# Mutating a helical minibinder against a Triparma prolyl isomerase

A loop tyrosine, surrounded by alanines, glycines and small polar residues, marks the binding site on this peptidyl-prolyl cis-trans isomerase from Triparma. Every structure and binding effect described here is predicted by computation, not measured.

Target sequence: MSYAGEKEIVVTTSLGKFTIELYYLHSPTACDNISQLSNASYFADTNIHRVTPHVLQFGDPSGTGSGGVAANGGRLQEKNELKHVGAGVCAMVEMPGGGFGSQMYITLKPCAWADGSGTIFGRVKEGMDVVERIGRVEVKGEAPKNVIKVFNIEPLAGPEE

Starting minibinder, 93 residues: GDDDELEERARTIARLIRLLAALERKDGNDTAVYAITRMIRRFLAQSSRRSRSQMETFISVARNMMKQIYRDNRDDDDDDDDELARLIAEFAQ

Predicted structure:
């Protein structure tokens, strides 16, 4: 029996913070992957490397769009029945050759064309205004013209006091 | 006891330092080598602030990534692979 993992993660960027609710019941493999990588500080000081009218994409330590590995050191596979029905859907990027590593995207609008491809693992719970601000940045091609840093991705801590 | 945990922590950090040095000598084109090298470097910079749970998770993830790097690089004929393999084995203790 697997543990319930962290229920939320906090993404801290140069444009603000947002949280993602993790769908452990629907996507236990993807949620475990992101939780493990976050707890290992894998995402610290990375970039949001791709922004389109439909998604923002991050989680590649190399910043190239072709990098990243899963917590097992390679790729993972997982499918579910969830649909990209609106903005704020969080999913793992399907990499060439199949499976996912560490890259994820957040939808800025409905993306039915991604159904069955990206593995949805959560949704933006707080800070959708930050996500929308990121989505409106000026780009050159699909890369933000000014670097947007992801300072860290961390589990939401319990009460501190 | 607590002294045993502190000694194990120090031993682990020493192994990570040696592992990082070996990884930094490898070609940076390998995606997994780049990722783990970066992750270890950042972990060492802040290791005194980590909880026991965070340390255990880091070690588990790092170990898995290192095993995959070893499997992917067995046929490259690089003499550094022998040293890296030895350090991985020590780390997996």
């Amino acid at each position: 029996m697997s543990y319930a993992g962290e229920k939320e993660i906090v993404v801290t960027t140069s444009l603000g913070k947002f949280t993602i609710e993790l769908y452990y019941l629907h996507s236990p493999t993807a949620c475990d992957n992101i939780s493990q990588l976050s707890n290992a500080s894998y995402f610290a000081d990375t970039n949001i490397h791709r922004v389109t009218p439909h998604v923002l994409q991050f989680g590649d330590p190399s910043g190239t769009g072709s990098g990243g590995v899963a917590a097992n050191g390679g790729r993972l596979q997982e499918k579910n029945e969830l649909k990209h029905v609106g903005a704020g859907v969080c999913a793992m990027v399907e990499m060439p050759g199949g499976g996912f590593g560490s890259q994820m995207y957040i939808t800025l609008k409905p993306c039915a064309w991604a159904d069955g491809s990206g593995t949805i693992f959560g949704r933006v719970k707080e800070g959708m205004d930050v996500v929308e601000r990121i989505g409106r940045v000026e780009v050159k091609g699909e890369a933000p013209k000014n670097v947007i840093k992801v300072f860290n991705i961390e589990p939401l801590a319990g009460p501190e006091e | 006891g607590d002294d045993d945990e502190l000694e194990e922590r120090a031993r682990t950090i020493a192994r990570l330092i040696r592992l990082l040095a070996a990884l930094e000598r490898k070609d940076g084109n390998d995606t997994a080598v780049y990722a783990i090298t970066r992750m270890i470097r950042r972990f060492l910079a802040q290791s005194s602030r980590r909880s026991r749970s965070q340390m255990e998770t880091f070690i588990s993830v790092a170990r898995n990534m290192m095993k995959q790097i070893y499997r992917d690089n067995r046929d490259d004929d690089d003499d550094d692979d022998d040293e890296l393999a030895r350090l991985i084995a020590e780390f997996a203790q």

Binder helix 2 lies across target A40, Y42, D45 and P61, while helix 3 runs past target N39, A40, N72 and G73. Each step mutates the baseline, the best design so far. Mutations always belong to the binder, and target residues are labelled as such.

## Step 1: T31L + A32Y + Q68L

These mutations make the design much less likely to bind, by the model, and no reliable pose emerges. In the baseline, T31 rests on target G67 to V69, A32 grazes target V69 and G73, and Q68 meets target G73. Larger nonpolar groups may fit poorly against so much backbone.

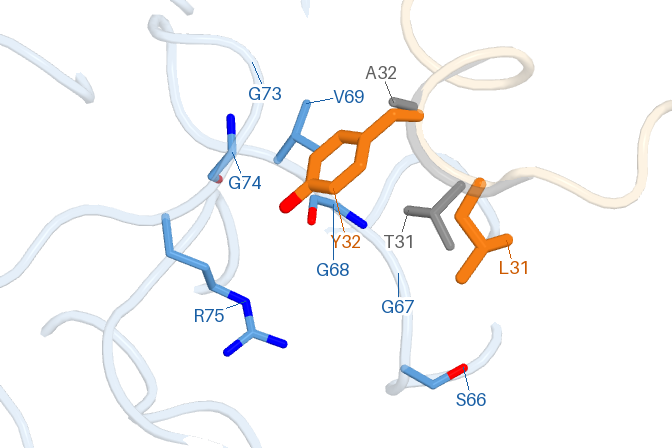
T31L and A32Y overlaid on the earlier pose near target G67, V69 and G73, with old side chains gray, new ones orange and target residues blue. Here and below, any dashes link polar atoms that lie close in one sampled model; the text follows the consensus of the predictions, so the two can differ.

## Step 2: Y34W + R50K + T57V

The modelled interface deteriorates with this set. Each replacement keeps its partners: W34 lies on target P61 and S62, K50 hydrogen-bonds to target S41, and V57 touches target N39. T31 loses target G67 and G68, but the contacts offer little explanation.

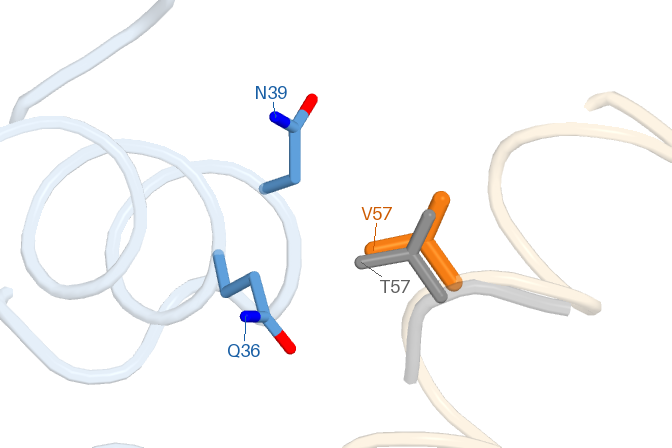
T57V beside target Q36 and N39.

## Step 3: T31L + M39V + T57Y

This combination is computed to be strongly unfavorable, leaving the pose uncertain. M39 on helix 2 had covered target A40 and Y42, which a short, branched valine may not reach. Tyrosine adds bulk beside target N39, and T31L recurs, so the cause is unresolved.

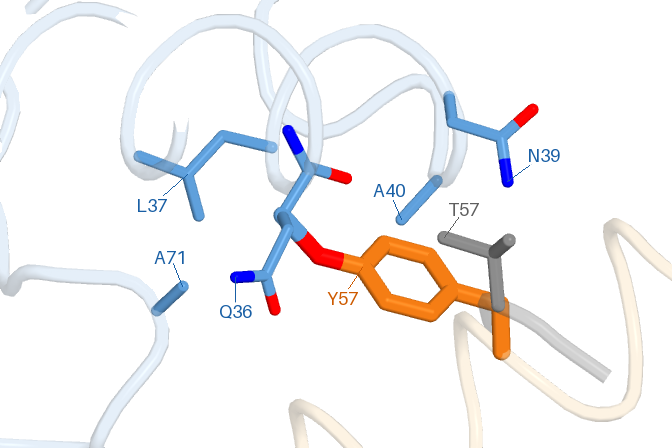
T57Y near target Q36, N39 and A40.

## Step 4: R38H + M39F + R50Y

The variant is predicted to bind worse. F39 retains target A40 and Y42, and Y50 adds a hydrogen bond to the target A40 backbone. However, R38 had bonded to the backbone of target Y42, A44 and D45, and histidine keeps only A44. Its shorter reach may outweigh the gains.

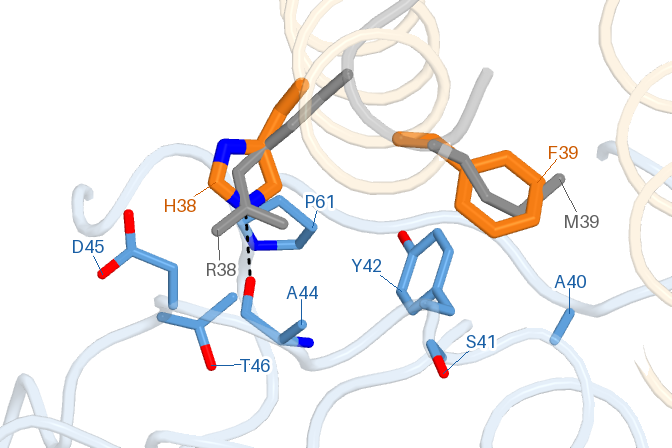
R38H and M39F with target A40, Y42, A44 and D45.

## Step 5: A32L + A35V + M65H

Here the model makes binding less likely. V35 adds packing on target P61, while L32 finds no lasting partner. On helix 3, M65 had spanned target Y42, V69 and G73, but histidine touches only Y42. A polar ring probably covers this patch less well than flexible methionine.

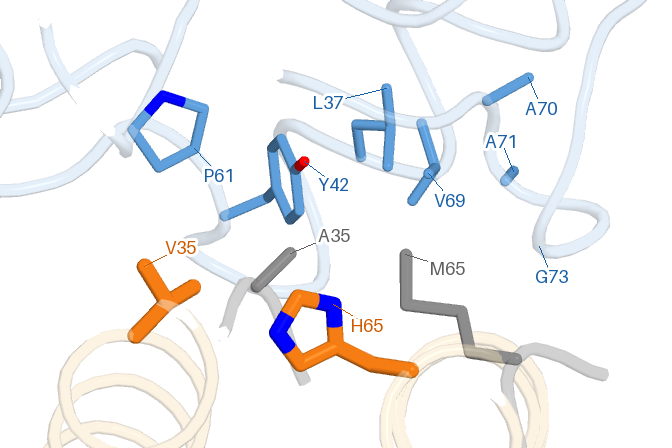
M65H and A35V near target Y42, P61 and V69.

## Step 6: A32P + Q54E + M65L

A sharp deterioration of the modelled interface follows. L65 holds only target V69, and R38 loses its bond to the target Y42 backbone. E54, like the glutamine before it, just brushes target N39. P32 makes no stable contact, but proline may distort helix 2.

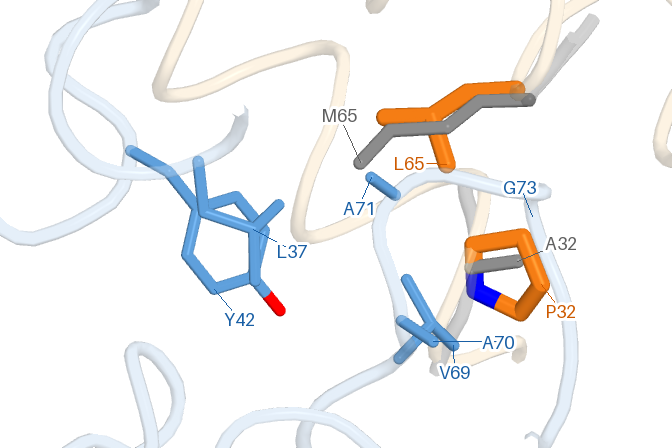
M65L and A32P near target Y42, V69 and G73.

## Step 7: N29D + R38K + D82K

These substitutions are computed to be unfavorable. Positions 29 and 82 have no persistent target contact before or after, which directs suspicion to position 38. Lysine preserves the charge but keeps only the backbone bond to target D45. Arginine's broad guanidinium group seems better suited to bridging several carbonyls.

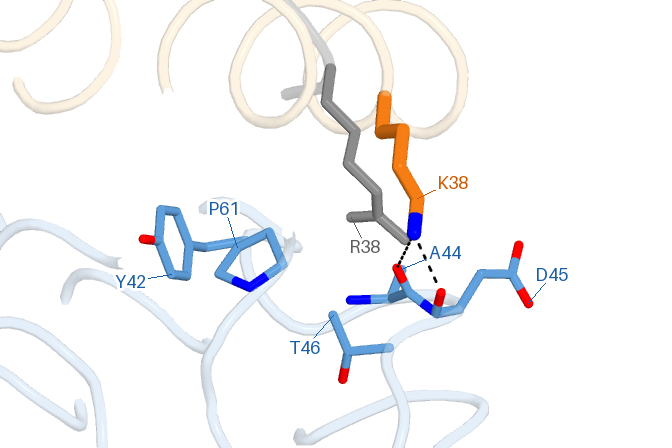
R38K beside target Y42, A44 and D45.

## Step 8: R52A + S53R + F58L

This design is predicted to bind better and becomes the baseline. S53 had no steady partner, whereas R53 reaches the target's N-terminus, hydrogen-bonding to the S2 backbone and both bonding to and packing on Y3. Position 52 stays out of contact, and L58 still rests on target A40.

Nearby, F43 settles onto target A40 and S41, and Q46 bonds to target S41, while T31 and Y34 lose packing. The smaller leucine may permit this shift, though no mutation is tested alone.

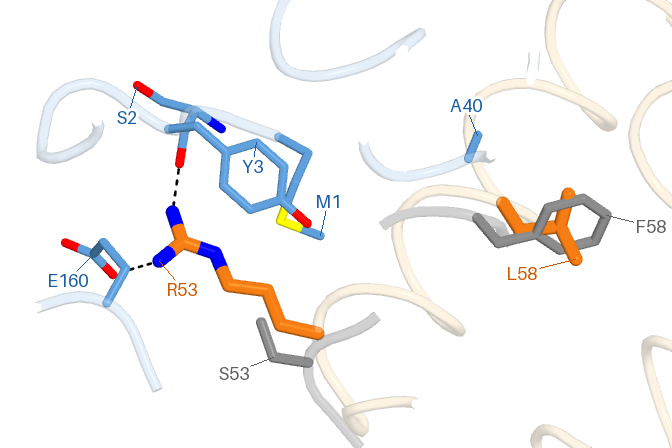
S53R and F58L with target M1, S2, Y3 and A40.

## Step 9: Y34R + R38M + F43N

Against the new baseline, the modelled interface deteriorates. Methionine cannot replace R38's hydrogen bonds to target A44 and D45, and both M38 and R34 lack steady contacts. N43 trades packing on target A40 and S41 for one backbone bond, and R53 loses part of its hold on the target's N-terminus.

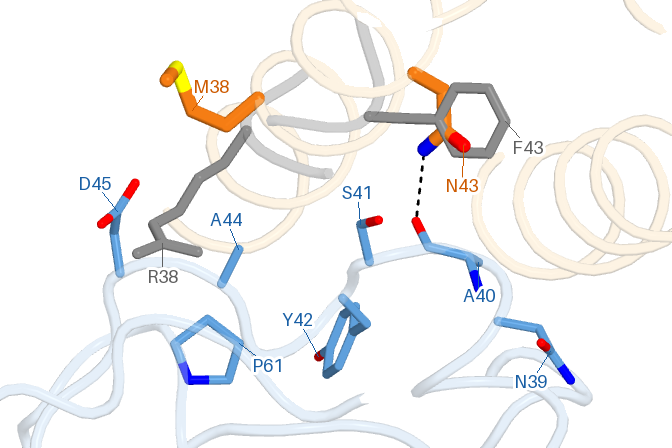
F43N and R38M near target A40, S41, A44 and D45.

## Step 10: F43D + N64Y + M65V

By the model, this trio is far less likely to bind and has no dependable pose. Aspartate puts a charge where F43 covered target A40. Tyrosine replaces N64, which bonded to the target A71 backbone, and valine shortens the side chain facing target Y42 and V69. Any of these could be costly.

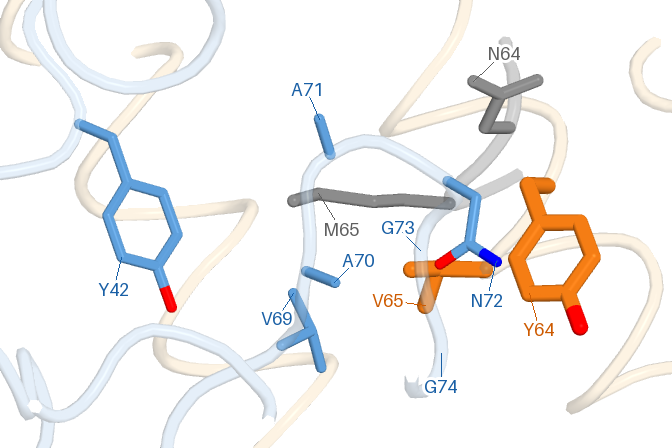
N64Y and M65V near target Y42, V69, A71 and N72.

## Step 11: Y34F + M39R + L58A

The computed effect is highly unfavorable, with no trustworthy placement of the binder. Y34 only skimmed target P61, but M39 and L58 both packed on target A40. Introducing a charge and removing bulk around that methyl group plausibly spoils a nonpolar cluster.

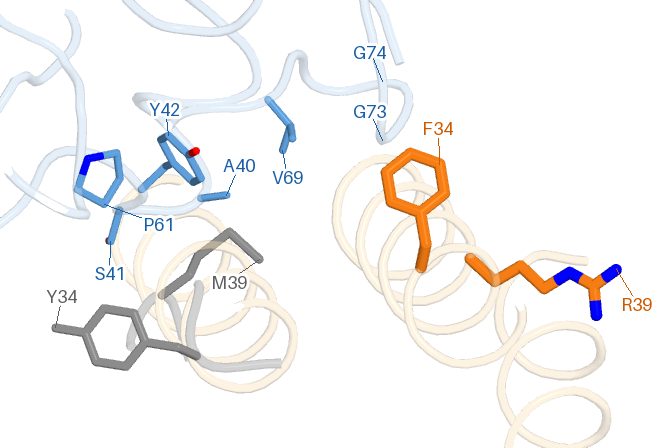
M39R and Y34F overlaid on the earlier pose near target A40, Y42 and P61.

## Step 12: R38F + R42F + M65F

With three phenylalanines, the design is predicted to bind much worse and cannot be placed reliably. The rings cannot reproduce R38's backbone bonds or R42's salt bridge to target D45. F65 also substitutes a rigid group for the methionine against target Y42 and V69.

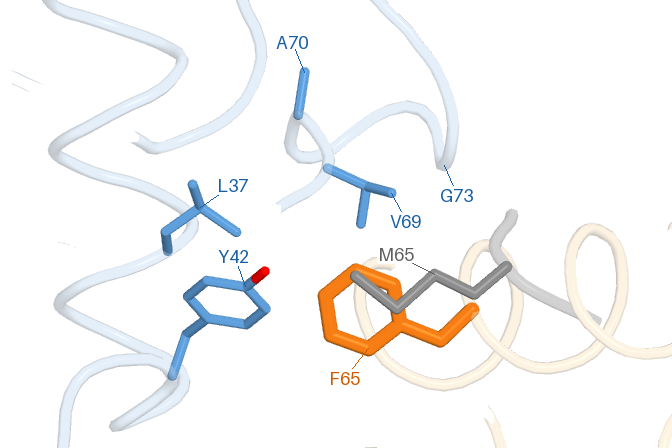
M65F near target L37, Y42 and V69.

## Step 13: L58F + N64F + Q68N

The modelled interface deteriorates greatly, and the pose moves. F64 packs on target A71 and N72 but gives up a backbone bond, while N68 gains one to target N72. With phenylalanine back at 58, F43 and Q46 lose the contacts gained in step 8, which hints that leucine makes room for them.

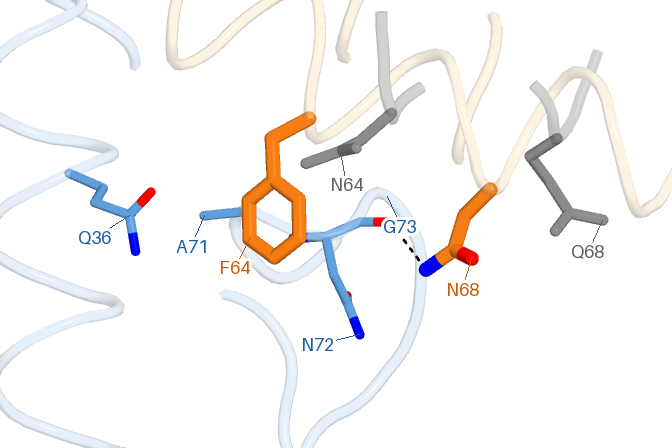
N64F and Q68N beside target A71, N72 and G73.

## Step 14: R38H + F43I + E56W

Binding becomes much less likely in the model, and the pose is unresolved. Histidine at 38 already made fewer bonds in step 4. Here isoleucine also replaces the ring on target A40 and S41, and bulky tryptophan replaces the glutamate touching target M1.

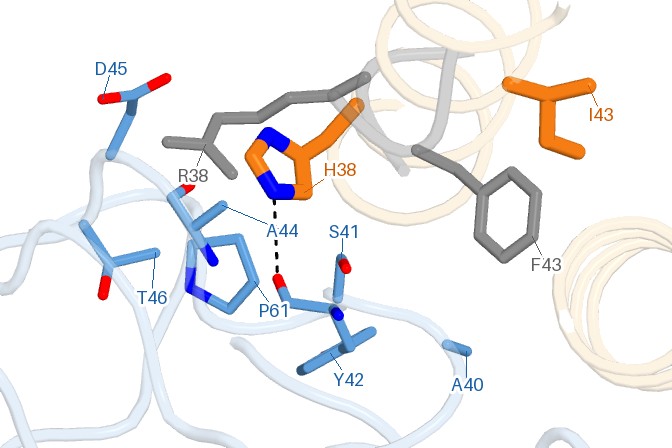
R38H and F43I near target A40, S41, A44 and D45.

## Step 15: R53T + Q54R + M65E

This set is computed to be very unfavorable and yields no convincing pose. Threonine is probably too short to reach the target's N-terminus. Arginine replaces Q54, which now hydrogen-bonds to target N39, and glutamate brings charge to the nonpolar patch at target Y42 and V69.

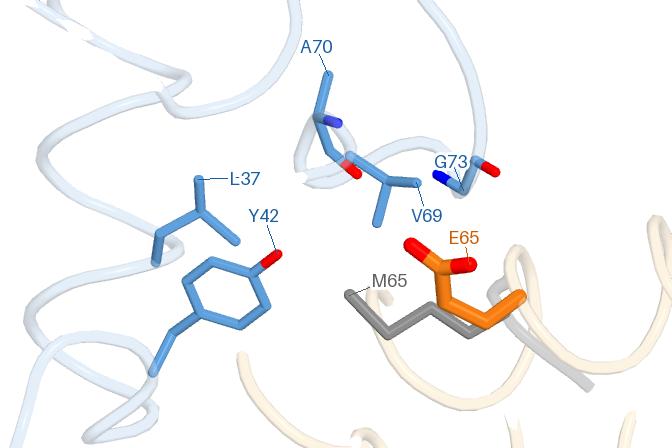
M65E overlaid on the earlier pose near target Y42 and V69.

## Step 16: Q54T + N64D + Q68D

Much worse binding is predicted, again without a settled pose. Threonine may fall short of target N39. The aspartates place two negative charges near the backbone of target A71 to G73, and D64 lacks the side-chain amide that can donate a hydrogen bond there.

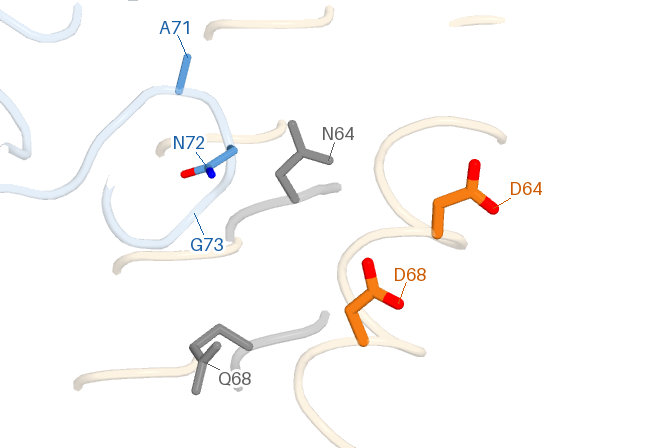
N64D and Q68D overlaid on the earlier pose beside target A71, N72 and G73.

## Step 17: R38E + R42Q + Q54S

These mutations cause a severe deterioration of the modelled interface, leaving the binder's position in doubt. Both arginines facing target D45 disappear, and E38 would be expected to repel that aspartate. Serine also shortens the reach toward target N39.

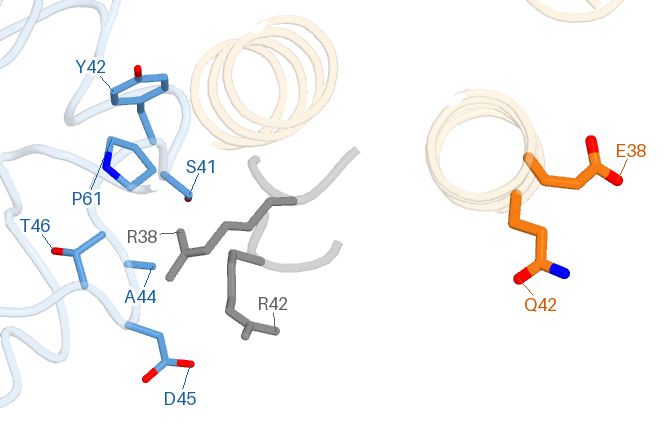
R42Q and R38E overlaid on the earlier pose near target A44 and D45.

## Step 18: A32Q + R42N + Y70F

The model rates this variant more likely to bind, and it becomes the baseline. N42 gives up the salt bridge to target D45 but hydrogen-bonds to the target A44 backbone, while R38 takes over the bridge. A35 gains packing on target P61, and R50 replaces Q46 as the partner of target S41.

Q32 only grazes target V69, and F70 stays out of contact. The rearrangement around target D45 is a plausible source of the gain, although R42N is not isolated.

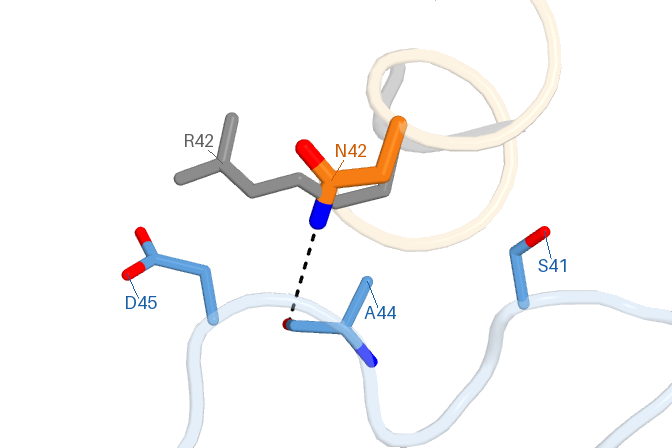
R42N beside target S41, A44 and D45.

## The resulting design

The best design carries A32Q + R42N + R52A + S53R + F58L + Y70F. It is predicted to bind far better than the start, with a confidently modelled interface.

Final sequence: GDDDELEERARTIARLIRLLAALERKDGNDTQVYAITRMIRNFLAQSSRRSARQMETLISVARNMMKQIFRDNRDDDDDDDDELARLIAEFAQ

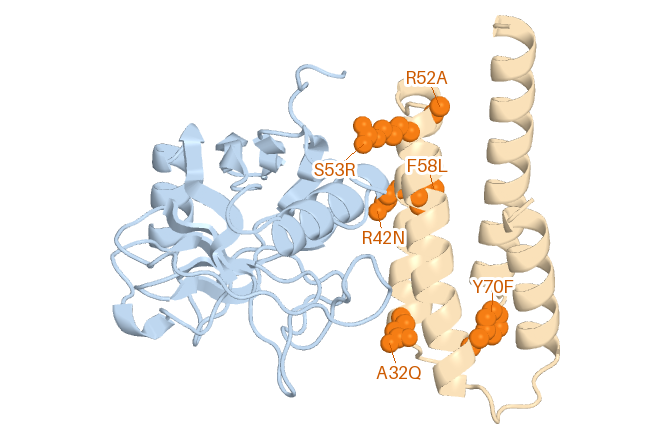
The final complex, with the target pale blue, the binder pale orange and side chains that differ from the start as orange spheres.

## What the target wants

Because mutations come in groups, these preferences are inferences. The predictions favor arginine at binder position 38, bonding to the backbone of target A44 and D45 and pairing with the D45 charge. Every variant replacing it fares worse in the model, as does every variant replacing M65, whose flexible side chain covers target Y42 and V69. Binder position 42 can be a small, neutral hydrogen-bonding residue when R38 remains.

Around target A40, the predictions favor a nonpolar cluster of binder M39, F43, L58 and V61. At the edges they favor polar groups: R53 reaching the target's N-terminus, Q54 at target N39, R50 at target S41, R49 paired with target E154, and N64 at the target A71 backbone.

The predictions disfavor charge in the nonpolar patches, acids facing target D45 or the target A71 to G73 loop, added nonpolar bulk against the target's glycine-rich backbone, and proline in binder helix 2.